Side chains at the interface of a LolA minibinder

The binder covered a surface of LolA, the outer membrane lipoprotein carrier protein from Sulfurimonas, built mainly from strands and their connecting loops, where hydrophobic side chains lay among charged ones. Structures and outcomes alike were computed rather than measured, with each effect on binding inferred from a predicted complex.

Target sequence: MKHIFTLLLSFSLSFASFDNLNSFEADFTQSVTDDKNKSLVYKGHIIASKPQNAVWNYIQPIKKDVYINRFNVTVIEPEIEQVIIRKIDASLDFFNMIQNAKEIEKDKYEANYKESKFTITTNNKIIKSISYIDEFENKVKIVFNNQKQNEEINKEIFVPKYPLEFDIIRD

Starting sequence of the 66-residue binder: MTEEERKALVREFKRLVFTKDKEGLKDLFERVKKKGYSLSELFKPFTEPSFPPKEMIPILKKYLKE

Structure prediction before any mutation:
């Protein structure tokens, strides 16, 4: 009897701060800083829509397209004519980075996904940045601009397209 | 180094990483170093985001720190 009551208290509902965010589109600047304080900076555009669809179009310093869904990640690099398809849990799925986020101070949130902690900042409820530590133990900070939240998204943009003559690597 | 040579080296690098060929990867790194090129300058930009196999992360961290 007492053990059941304890378990029920452990399941109190808590709504995450971004549960009403269903789509996101923005330009981004991504800084990746190593333990020697050397940084690489990438620029591109993100489109993400529930359920669990994202496209990251990297423009600089290299051109690549990263398609993320529930089942896999597809990385297309046209300049080297290569495609990588992997079955992984993608920490770069935009909505996984912000799910269960809790406000820790004004315009600053923390979220957890898998073994990663994400720090999210906002300006007037618009997502401004996401930061975390990656698998290489690099500090990653992604800063967004020209954000659009909850606008309609054409779902066809989430379908990877590439020439079949590319070097295709599957895990 | 020509642009075509650079692209070929990057393509080989990524194939060796994603097929988990540690010995081929070390051989590639030795060939590139013998030509006087920086491993980190040539290959590090292509690691993020790339989702490498977890078992390849230690060798990538070891050789691409510079």
């Amino acid at each position: 009897m007492k053990h059941i009551f304890t378990l029920l208290l452990s399941f109190s509902l808590s709504f995450a701060s971004f549960d009403n965010l269903n789509s996101f589109e923005a330009d981004f600047t991504q800084s990746v800083t190593d333990d020697k304080n050397k940084s690489l900076v990438y620029k591109g555009h993100i489109i993400a829509s529930k359920p669990q669809n994202a496209v990251w179009n990297y423009i600089q310093p290299i051109k690549k397209d990263v398609y993320i869904n529930r089942f896999n990640v597809t990385v297309i690099e046209p300049e080297i004519e290569q495609v990588i398809i992997r079955k992984i849990d993608a920490s770069l799925d935009f909505f996984n980075m912000i799910q269960n986020a809790k406000e820790i101070e004004k315009d600053k949130y923390e979220a957890n996904y898998k073994e990663s902690k994400f720090t999210i900042t906002t300006n007037n409820k618009i997502i401004k940045s996401i930061s975390y530590i990656d698998e290489f133990e690099n500090k990653v900070k992604i800063v967004f601009n020209n954000q659009k939240q909850n606008e309609e998204i054409n779902k066809e943009i989430f379908v990877p397209k590439y020439p079949l003559e590319f070097d295709i690597i599957r895990d | 180094m020509t642009e075509e040579e650079r692209k070929a080296l990057v393509r080989e690098f990524k194939r060796l990483v994603f097929t988990k060929d540690k010995e081929g990867l070390k051989d590639l790194f030795e060939r590139v170093k013998k030509k006087g090129y920086s491993l980190s300058e040539l290959f590090k930009p292509f690691t993020e985001p790339s989702f490498p196999p977890k078992e390849m992360i230690p060798i990538l961290k070891k050789y691409l720190k510079e």

The binder's first helix lay against target I80 and I84, its third helix and the following loop ran past target Y42 and K64, and its fourth helix met target F136. Each mutant was compared with the parent, meaning the best design up to that point.

The loop swaps E48I and F51T together left predicted affinity about the same. Isoleucine removed an acid from near target D134 and kept contact with target V32 and Y42. Threonine gave up the ring's hydrophobic contacts with target V66, V73, I88 and L92 but retained the backbone hydrogen bond to R86. A gain and a loss may have cancelled.

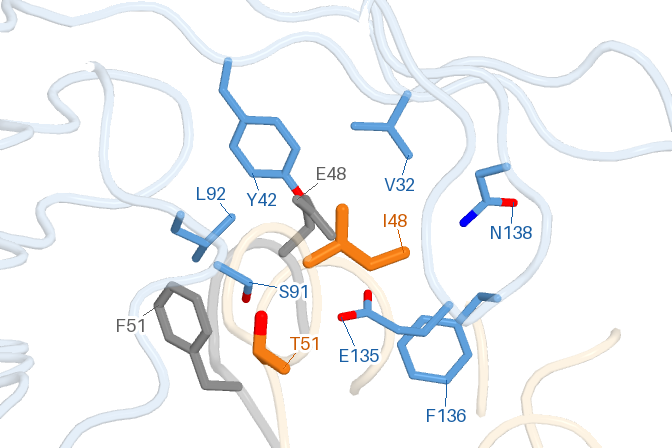
E48I and F51T near target V32, Y42 and L92, with old side chains gray, new ones orange and target residues blue. In every panel, a dashed line is a polar contact in that particular model; the text follows the consensus of the predictions, so the two can differ.

With R11E, F51M and K61L, the modelled interface deteriorated sharply, and the binder could not be placed reliably. In the parent, R11 had hydrogen-bonded to the backbone of target I80, and K61 had formed a salt bridge with target E137. Losing both positive charges may have hurt, but no single swap could be blamed.

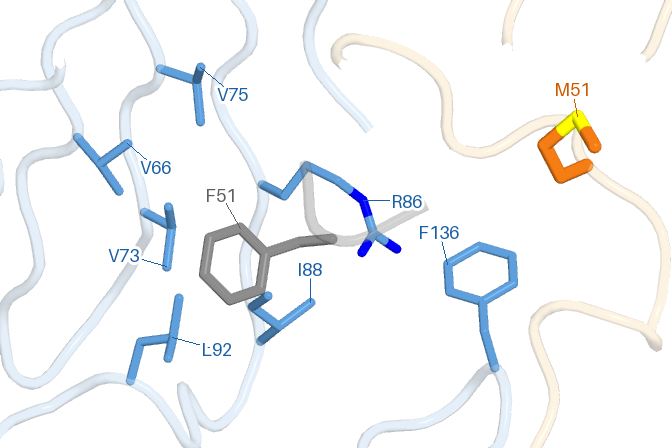
F51M, laid onto the parent's pose, near target V66, V73 and L92.

R11I, T19W and K61H were predicted to weaken binding greatly. Tryptophan reached target I169 and histidine stayed against target F136, but the E137 salt bridge was gone. Isoleucine only grazed target I80 and Q82, where arginine had made hydrogen bonds, a plausible source of the loss.

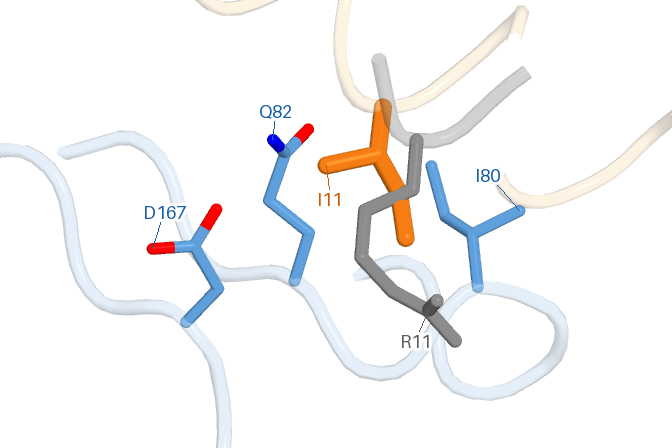
R11I beside target I80, Q82 and D167.

P52V, in the loop, was predicted to strengthen binding. Proline had touched target F136, whereas valine merely brushed target R86, and binder P49 moved from target Y58 to D134 and F136. Removing the rigid proline may have let the loop settle differently. This mutant became the parent.

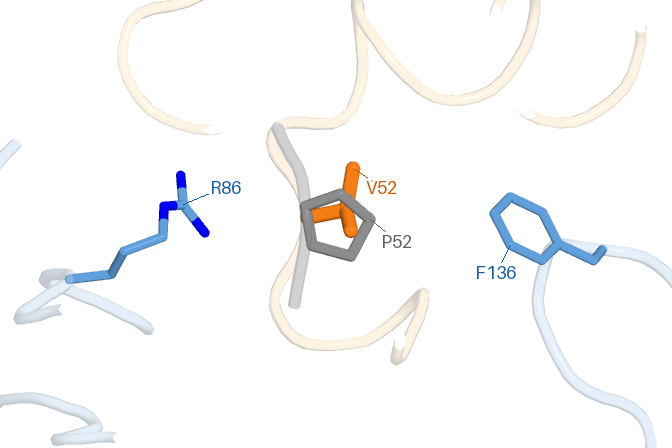
P52V with target R86 and F136.

Predicted affinity was far lower for R11N, in the first helix. Asparagine preserved the hydrogen bonds to target I80 and Q82, so the contacts did not explain the drop. Since glutamate and isoleucine had also appeared here in much poorer mutants, arginine's length and positive charge, near target D167, probably mattered.

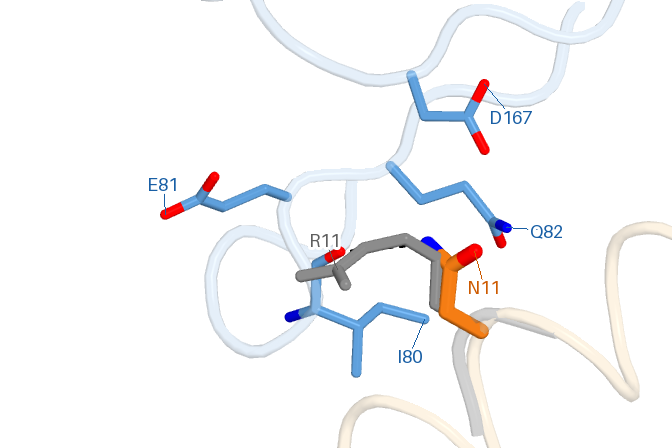
R11N near target I80, Q82 and D167.

K14L, one turn along the helix, made little difference to the modelled interface. Leucine traded a salt bridge with target E77 for nonpolar contact with E77 and I84, while binder R11 paired with target D167. The lysine's charge seemed dispensable.

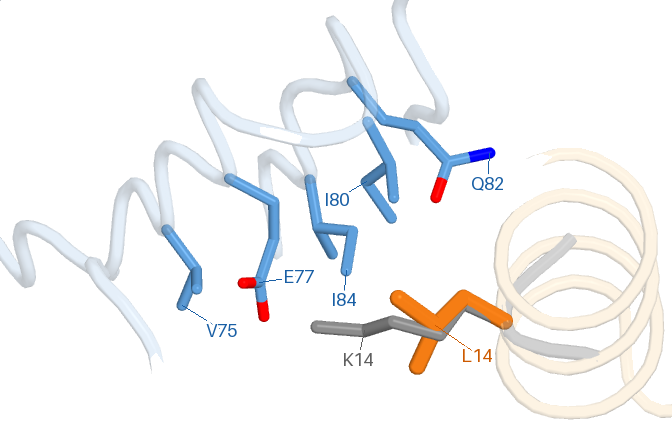
K14L beside target E77 and I84.

The modelled interface improved with K14M, P45Y and L64Y. Methionine made only glancing contacts near target E77. Y45, in the third helix, lay against target I62 and formed a backbone hydrogen bond with K64, where proline had engaged L40 and Y42. In the fourth helix, where leucine had made no lasting contact, Y64 met target F136 and hydrogen-bonded to N138, a good use of a ring with a polar tip. The credit could not be divided, and all three swaps entered the parent.

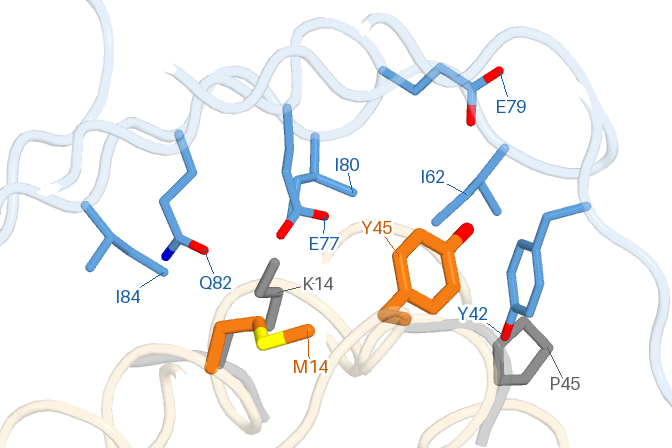
K14M and P45Y with target Y42, I62, E77 and I84.

I57L, in the fourth helix, left predicted affinity essentially unchanged. Both isomers rested against target E135, so the position of the branch seemed to matter little.

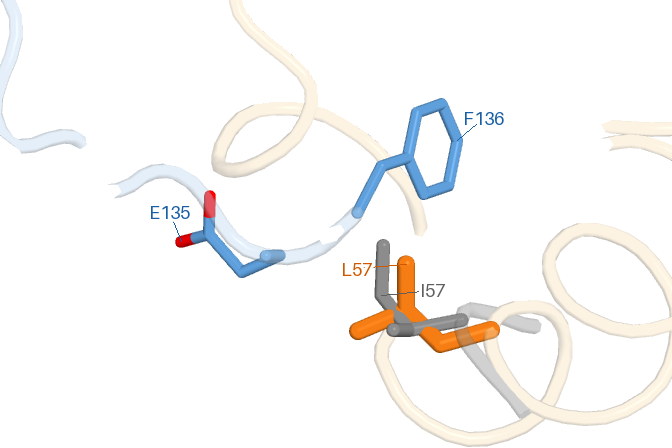
I57L beside target E135 and F136.

For L60F with E66K, predicted affinity was much lower. Phenylalanine touched target F136 as leucine had, but binder F43 and M46's predecessor F46 lost hold of that ring, perhaps through crowding. The terminal lysine lost glutamate's faint contact with target K36 and may have been repelled by it. Either swap could have been responsible.

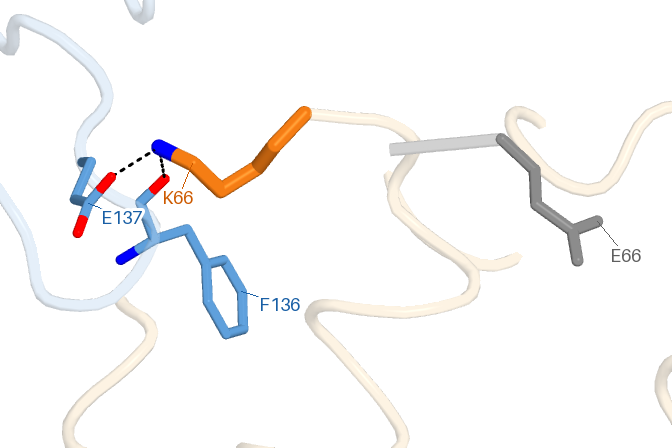
E66K, with the parent laid onto the new pose, shown with target F136 and E137.

K44I, in the third helix, had no clear effect on predicted binding. Isoleucine kept the backbone hydrogen bond to target Y42 and added hydrophobic contact with L40, Y42, P61 and I62. More contact did not by itself make a better design, and the parent stayed.

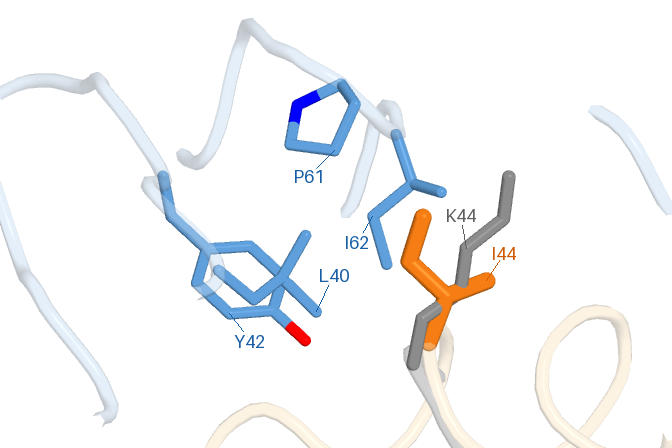
K44I among target L40, Y42, P61 and I62.

The modelled interface held steady with K61F. The ring lay against target F136 and E137, but the salt bridges from binder positions 61 and 65 to E137 disappeared. Nonpolar contact may have made up for the lost charge pairing.

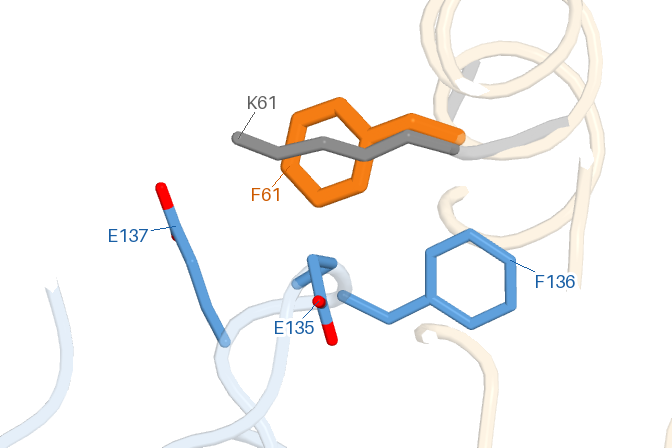
K61F near target E135, F136 and E137.

R15Y and Y64H together were predicted to weaken binding. Tyrosine in the first helix still touched target I169 but could not replace arginine's salt bridge with D167. The smaller histidine kept the F136 contact and the hydrogen bond to target N138, though it covered N138 less well. Either loss may have contributed.

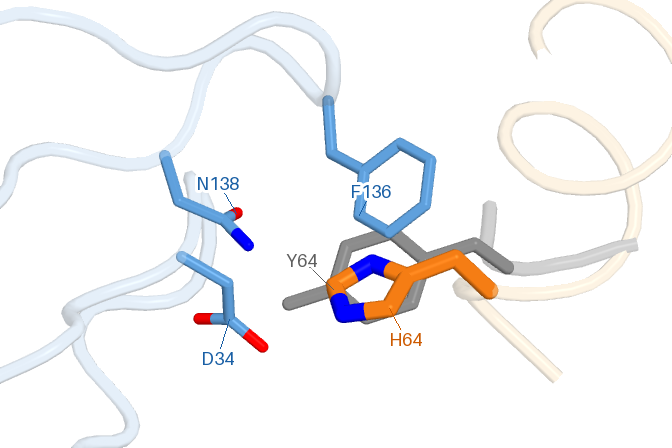
Y64H with target D34, F136 and N138.

Predicted affinity hardly moved with F51Y and V52I. Tyrosine hydrogen-bonded to target K64 and touched V73 and V75, giving up V66, I68 and L92, while isoleucine reached target F136. As with threonine, the backbone bond from position 51 to target R86 survived, suggesting some freedom in the side chain.

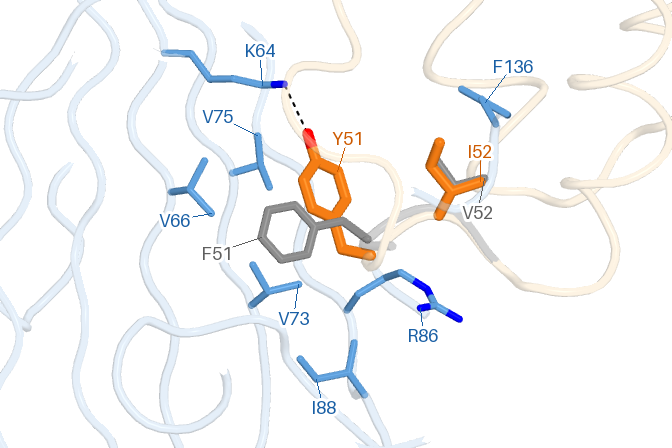
F51Y and V52I near target K64, V73, R86 and F136.

S40K, in the third helix, was neutral for predicted binding. Serine had made no persistent contact, and lysine only skimmed target D34. An opposite charge at the rim apparently offered little without a formed salt bridge.

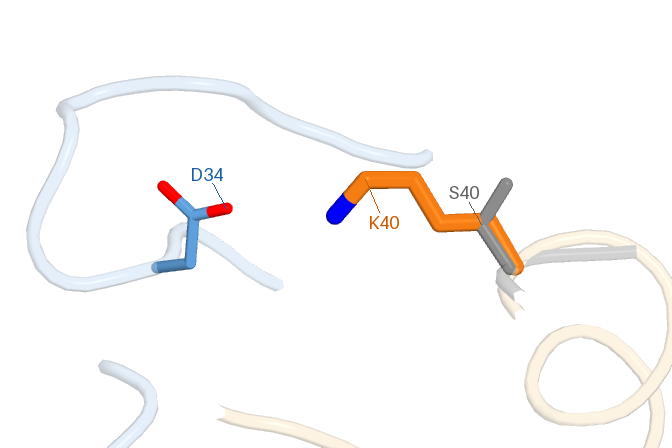
S40K near target D34.

K44I paired with F46M was predicted to strengthen binding. Isoleucine again covered target L40, Y42 and P61. Methionine replaced phenylalanine against target F136, which binder I57 and K61 now also touched. Because K44I alone had been neutral, the gain probably required methionine, whose flexible chain may have fitted better around the ring, though it was never tested without I44. Both swaps passed into the parent.

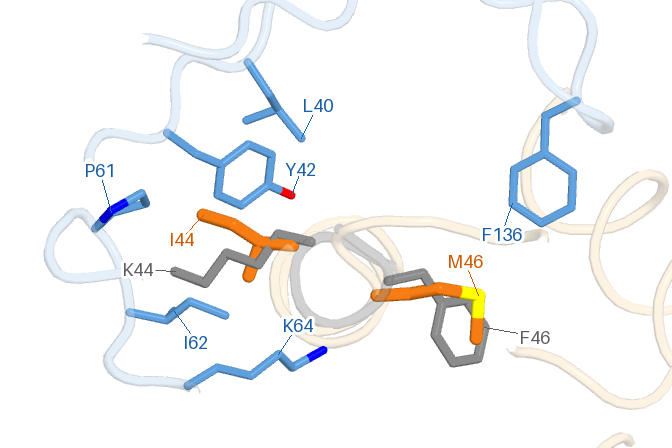
K44I and F46M with target L40, Y42, P61 and F136.

M14P and P53L made the modelled interface deteriorate severely, and the binder shifted. P14 touched target I84, but proline lacks the amide hydrogen that a helix needs and may have distorted it. L53 lost the loop proline's contact with target R86, and binder Y45 came away from target I62 and K64. The two swaps' effects could not be separated.

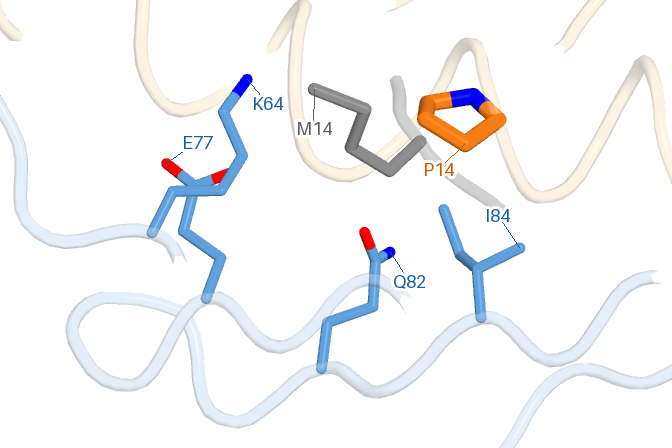
M14P near target E77, Q82 and I84.

The best design overall was therefore the K44I and F46M mutant, which also carried K14M, P45Y, P52V and L64Y. Its predicted affinity was far higher than that of the start, and its interface was modelled with confidence.

Final sequence: MTEEERKALVREFMRLVFTKDKEGLKDLFERVKKKGYSLSELFIYMTEPSFVPKEMIPILKKYYKE

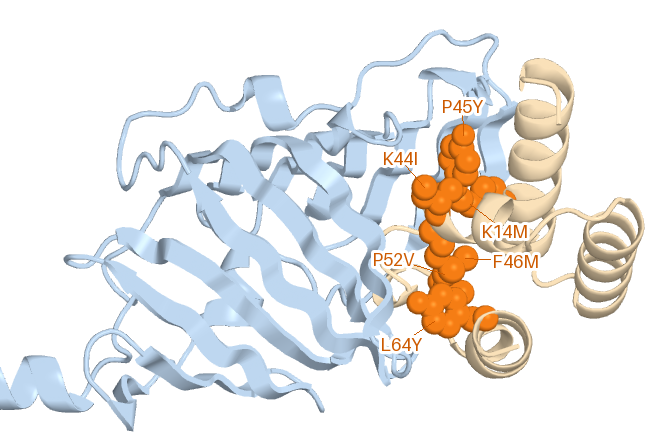
The final complex, with the target pale blue, the binder pale orange and side chains that differ from the start as orange spheres.

Against this target, the predictions favored arginine at binder position 11, beside target I80 and Q82, and, less certainly, at 15, paired with target D167. They favored surrounding target F136 with hydrophobic side chains, namely F43, M46, I57, L60 and Y64, the last also hydrogen-bonding to target N138. I44 and Y45 covered the patch around target Y42 and I62, although their separate benefits were unproven, and valine was preferred to proline at 52. Binder positions 14, 40, 51, 57 and 61 tolerated some change. Replacing R11 was the clearest thing to avoid. Proline at 14, leucine at 53, a ring at 60, histidine at 64 and lysine at 66 were also suspect, but each was tested only alongside another swap.